Antibody Fv variants against acyl carrier protein

Target, acyl carrier protein (residues unprefixed): MVFEKVKEIIVDQLGVDEEEITLETTFEDLGVDSLDLFQIVIEIEESFNIKIENAEDIKSVKDAVEFIEAQK

Starting Fv (heavy chain H:, light chain L:, each numbered sequentially): VH: QVQLVQSGAEVKKPGASVKVSCKAFGYTFTSYGIHWVRQAPGQGLEWVGWIRPKSGRTNYAQKFQGRVTMTRDTSISTAYMELSRLRSDDTAVYYCARDKGKKHNLAIWGQGTMVTVSS VL: DIQMTQSPSSVSASVGDRVTIACRASESIFEGLNWYQQRPGKAPQLLIYAADNLQSGVPSRFSGSGSGTDFTLTINSLQPEDFATYYCQQFLRKPFTFGGGTKLEIK

All structures and binding changes below were predicted by computation, and none was observed experimentally.

Mutant 1. Following G to Y at position L:32, predicted affinity decreased sharply from that of the starting design. The glycine had only grazed L35, and with tyrosine the complex could not be modelled reliably. There was probably too little room for a ring. The starting design remained the current lead.

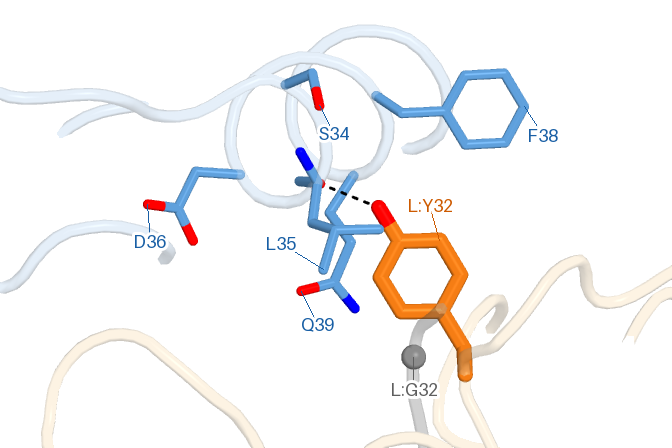
G to Y at position L:32 near target L35, F38 and Q39, with the old side chain gray, the new one orange and target residues blue. Here and below, any dashes link polar atoms that lie close in one sampled model; the text goes by what most predictions agree on, which may be fewer bonds.

Mutant 2. Once K to R at position H:102 and G to A at position L:32 were introduced, the Fv became a much tighter predicted binder. The lysine had rested on L14 and hydrogen-bonded to the backbone of target L30. Arginine kept both contacts and also bonded to the backbones of L14 and G31, as suits a guanidinium group with several donors. The alanine methyl settled against L35, as did H:K103. Neither swap was tested alone, and both were carried forward.

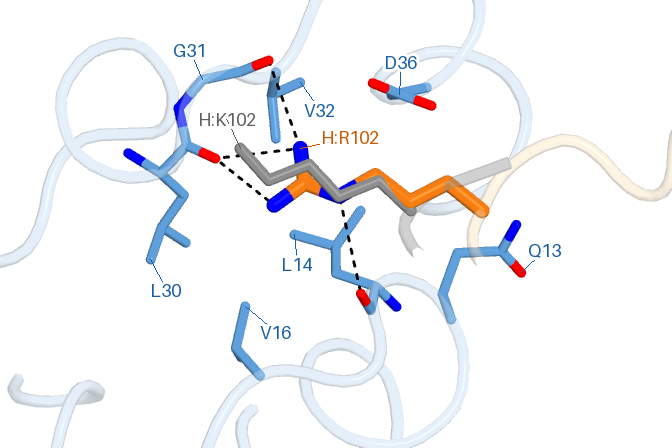
K to R at position H:102, with target L14, L30, G31 and D36.

Mutant 3. The variant with R to K at position H:57 was predicted to bind less tightly than the current lead. Arginine had formed salt bridges with E8 and D12, whereas lysine engaged only E8. Its single amine apparently could not span both carboxylates.

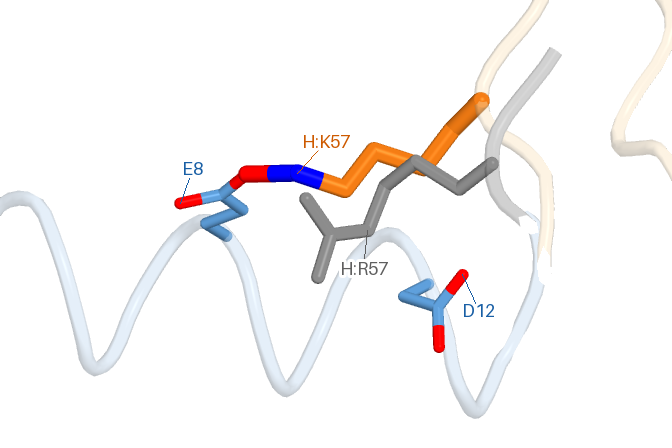
R to K at position H:57, with target E8 and D12.

Mutant 4. Compared with the current lead, the Fv carrying R to P at position H:102 showed a large loss of computed affinity. Proline lay against L14 and D36 and bonded to Q13 through its backbone, but had no donors for the backbones of target L14, L30 and G31. That likely explained much of the loss. Elsewhere, L:F91 gained contact with Q39, while H:R57 lost its salt bridge to E8.

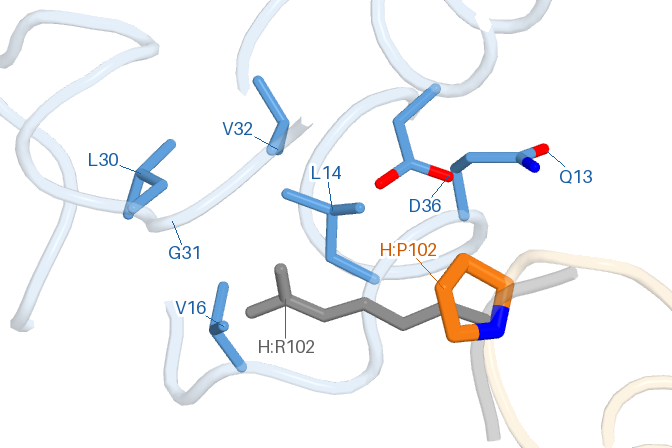
R to P at position H:102, with target Q13, L14, L30, G31 and D36.

Mutant 5. Modelling F to V at position L:30 suggested better binding. Both side chains sat against F38, so that contact did not require an aromatic ring. On the other chain, H:S55 gained a hydrogen bond to D12, but the local contacts did not explain the improvement. This mutant became the current lead.

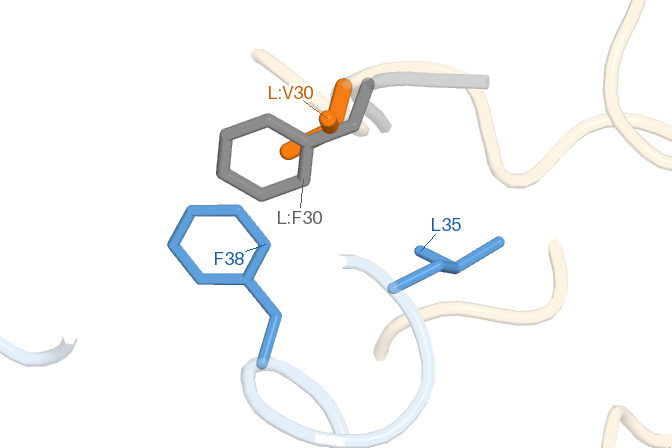
F to V at position L:30, with target L35 and F38.

Mutant 6. Given V to Y at position L:30 and F to Y at position L:91, predicted binding dropped steeply. L:Y30 still met F38, and L:Y91 preserved both the L35 contact and the bond from its own backbone to Q39. H:K103 lost contact with L35. These small differences did not account for so large a drop, and neither swap could be singled out.

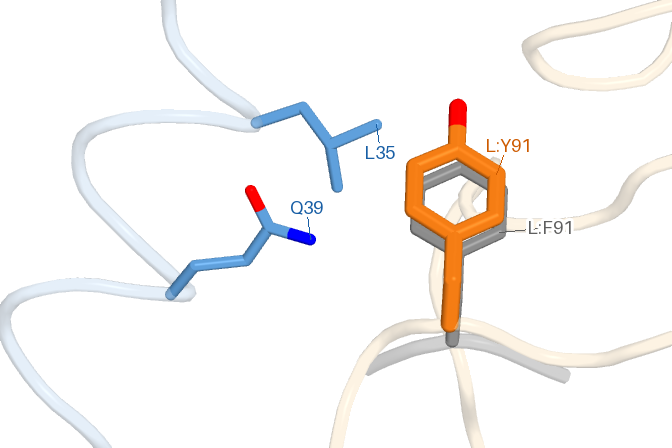
F to Y at position L:91, with target L35 and Q39.

Mutant 7. Following K to R at position H:103, computed affinity decreased relative to the current lead. Like lysine, arginine paired with D33 and D36 and leaned on L35. However, D12 lost its hydrogen bond from H:S55 and its packing with H:R57. The bulkier cation may have shifted how the heavy chain sat.

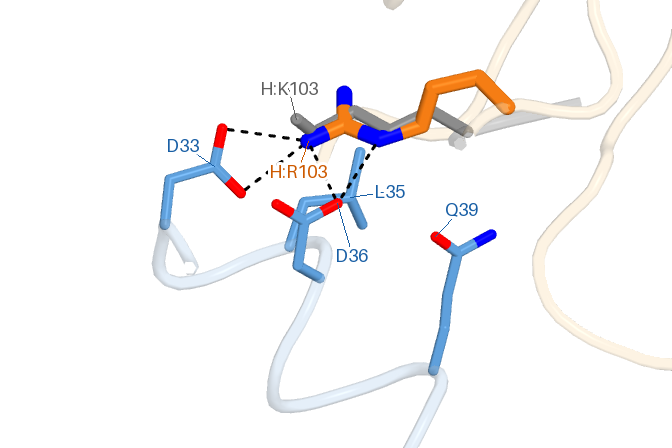
K to R at position H:103, with target D33, L35 and D36.

Mutant 8. With G to S at position H:101 and R to A at position H:102, the Fv became a much weaker predicted binder. Serine, like the glycine before it, only brushed the target. Alanine retained contact with Q13 and L14 but gave up the bonds to target L30 and G31, along with a D36 salt bridge that arginine made in the current lead. The H:S55 bond to D12 also disappeared. Losing arginine was the likelier cause, though the swaps were not separated.

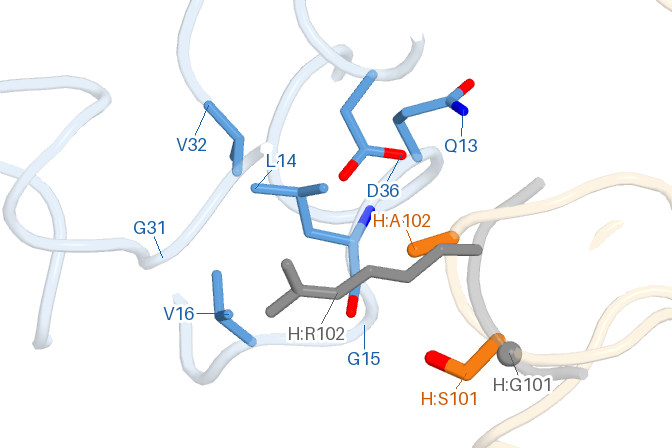
G to S at position H:101 and R to A at position H:102, with target Q13, L14, G15, G31 and D36.

Mutant 9. The variant with V to M at position L:30 and R to L at position L:93 was expected to bind less tightly than the current lead. Methionine reached S34 and L35 as well as F38. Leucine stayed against I42 but could not replace arginine's salt bridge to E46. The lost charge pair may have outweighed the wider packing, although either swap could have been responsible.

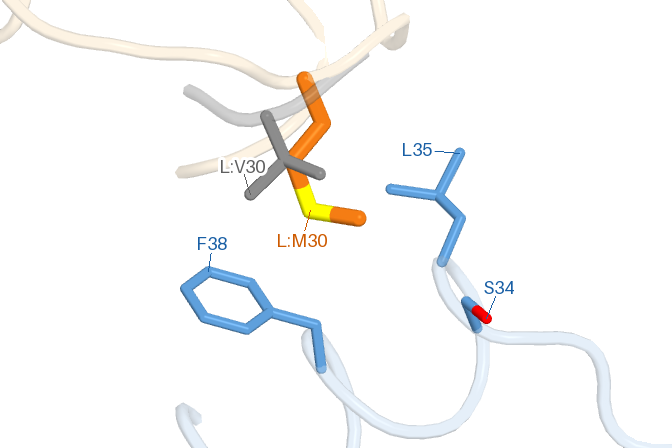
V to M at position L:30, with target S34, L35 and F38.

Mutant 10. Against the current lead, the Fv carrying A to Y at position L:32 showed a large loss of predicted affinity. Alanine had fitted against L35, whereas tyrosine again left no dependable bound structure. This supported the inference that the site was cramped.

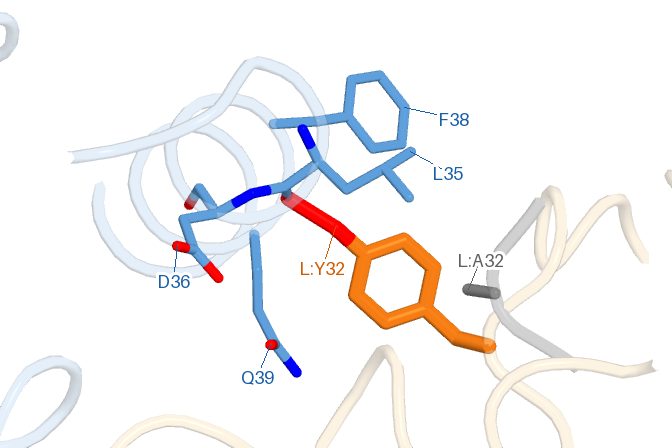
A to Y at position L:32, with target L35, F38 and Q39.

Mutant 11. Modelling A to F at position L:50 with K to R at position L:94 suggested far poorer binding. Phenylalanine reached L35, where alanine had made no lasting contact, and arginine added a salt bridge with E46 to the existing one with E43. The contacts looked favorable and left the result unexplained.

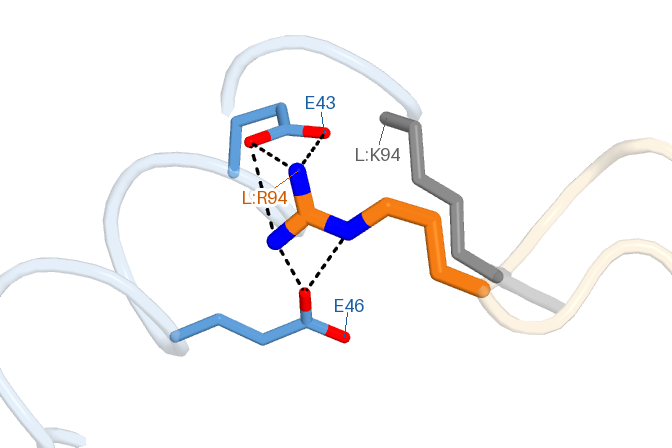
K to R at position L:94, with target E43 and E46.

Mutant 12. Given R to G at position H:102, computed binding fell far below that of the current lead. Glycine merely skimmed Q13 and Q39, surrendering the packing on target L14, the backbone bonds to L30 and G31, and the D36 salt bridge. H:K54, H:S55 and H:K103 also lost interactions, suggesting that arginine helped seat the wider heavy-chain surface.

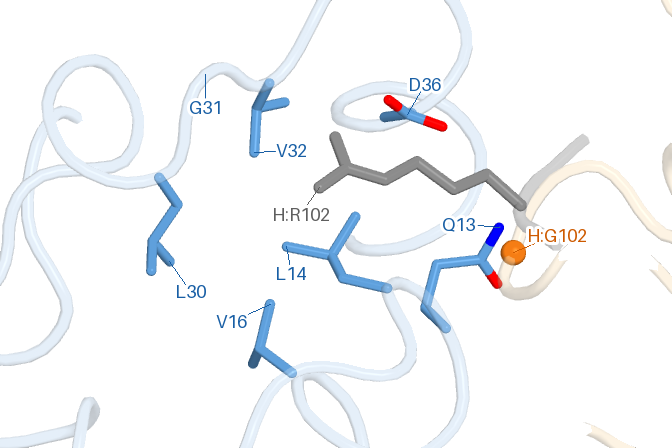
R to G at position H:102, with target Q13, L14, L30, G31 and D36.

Mutant 13. Once R to Y at position H:102 and L to I at position L:92 were introduced, the Fv became a far weaker binder in the prediction. Isoleucine met I42 just as leucine had. Tyrosine lay on L14 and G15 without any of arginine's polar contacts. Bulk alone seemed insufficient at H:102, though a cost from isoleucine could not be excluded.

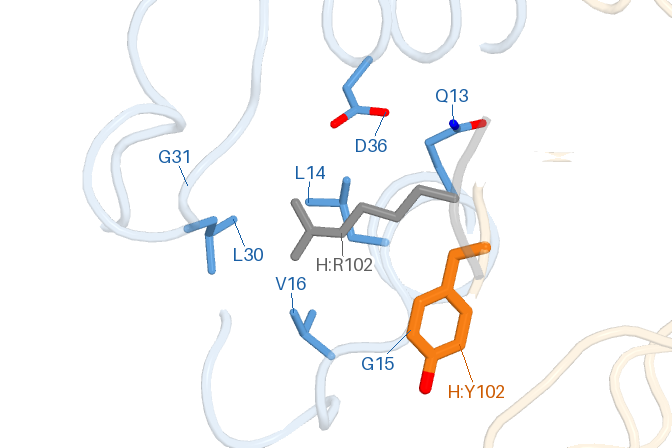
R to Y at position H:102, with target L14, G15, L30, G31 and D36.

Mutant 14. Following V to F at position L:30 and A to M at position L:32, predicted affinity decreased greatly. Valine and alanine had rested on F38 and L35 respectively, but the bulkier pair yielded no trustworthy placement on the target. Phenylalanine had been accommodated in earlier leads, which pointed toward crowding by methionine.

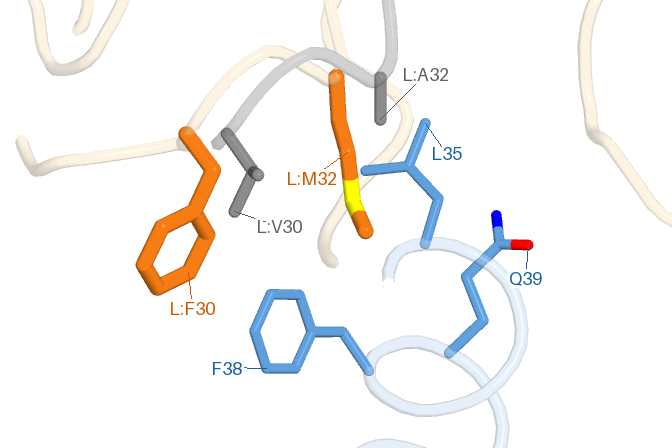
V to F at position L:30 and A to M at position L:32, with target L35, F38 and Q39.

Mutant 15. The variant with H to F at position H:104 was predicted to bind more tightly than the current lead. Histidine had made only glancing contact with Q13 and Q39. Phenylalanine packed against Q13, and neighboring H:K103 gained packing with D36. The larger, nonpolar ring probably filled this space better, and the swap was kept.

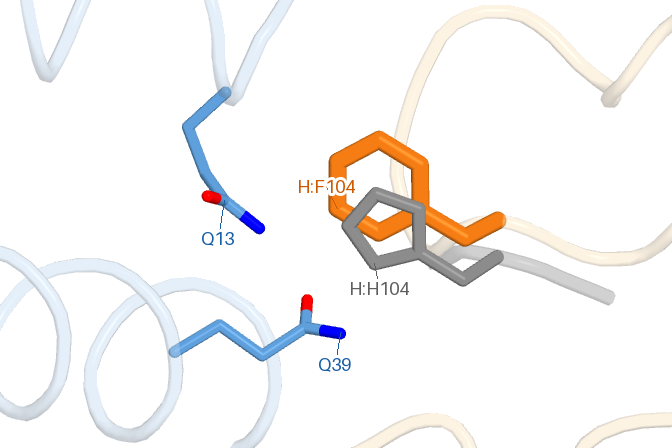
H to F at position H:104, with target Q13 and Q39.

Mutant 15 was the best design overall, combining H:R102, H:F104, L:V30 and L:A32. Its interface was modelled with confidence, and its predicted binding was far better than that of the starting Fv.

Final Fv: VH: QVQLVQSGAEVKKPGASVKVSCKAFGYTFTSYGIHWVRQAPGQGLEWVGWIRPKSGRTNYAQKFQGRVTMTRDTSISTAYMELSRLRSDDTAVYYCARDKGRKFNLAIWGQGTMVTVSS VL: DIQMTQSPSSVSASVGDRVTIACRASESIVEALNWYQQRPGKAPQLLIYAADNLQSGVPSRFSGSGSGTDFTLTINSLQPEDFATYYCQQFLRKPFTFGGGTKLEIK

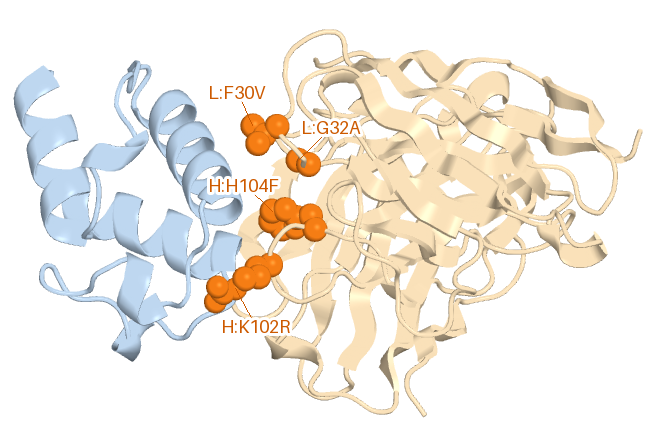
The whole final complex, with the target pale blue, the binder pale orange and side chains that differ from the start as orange spheres.

The predictions favored a binder that met this acidic target with well-placed positive charges. Arginine was preferred at H:102, where it reached D36 and the backbones of target L30 and G31, and at H:57, where it spanned E8 and D12. Lysine did better at H:103, facing D33 and D36. H:K54, L:R93 and L:K94 supplied further salt bridges to D17, E46 and E43 respectively.

For packing, the predictions favored a small residue at L:32 against L35, compact valine at L:30 against F38, and phenylalanine at H:104 against Q13. They disfavored bulk at L:32, removing arginine from H:102, and treating lysine and arginine as interchangeable.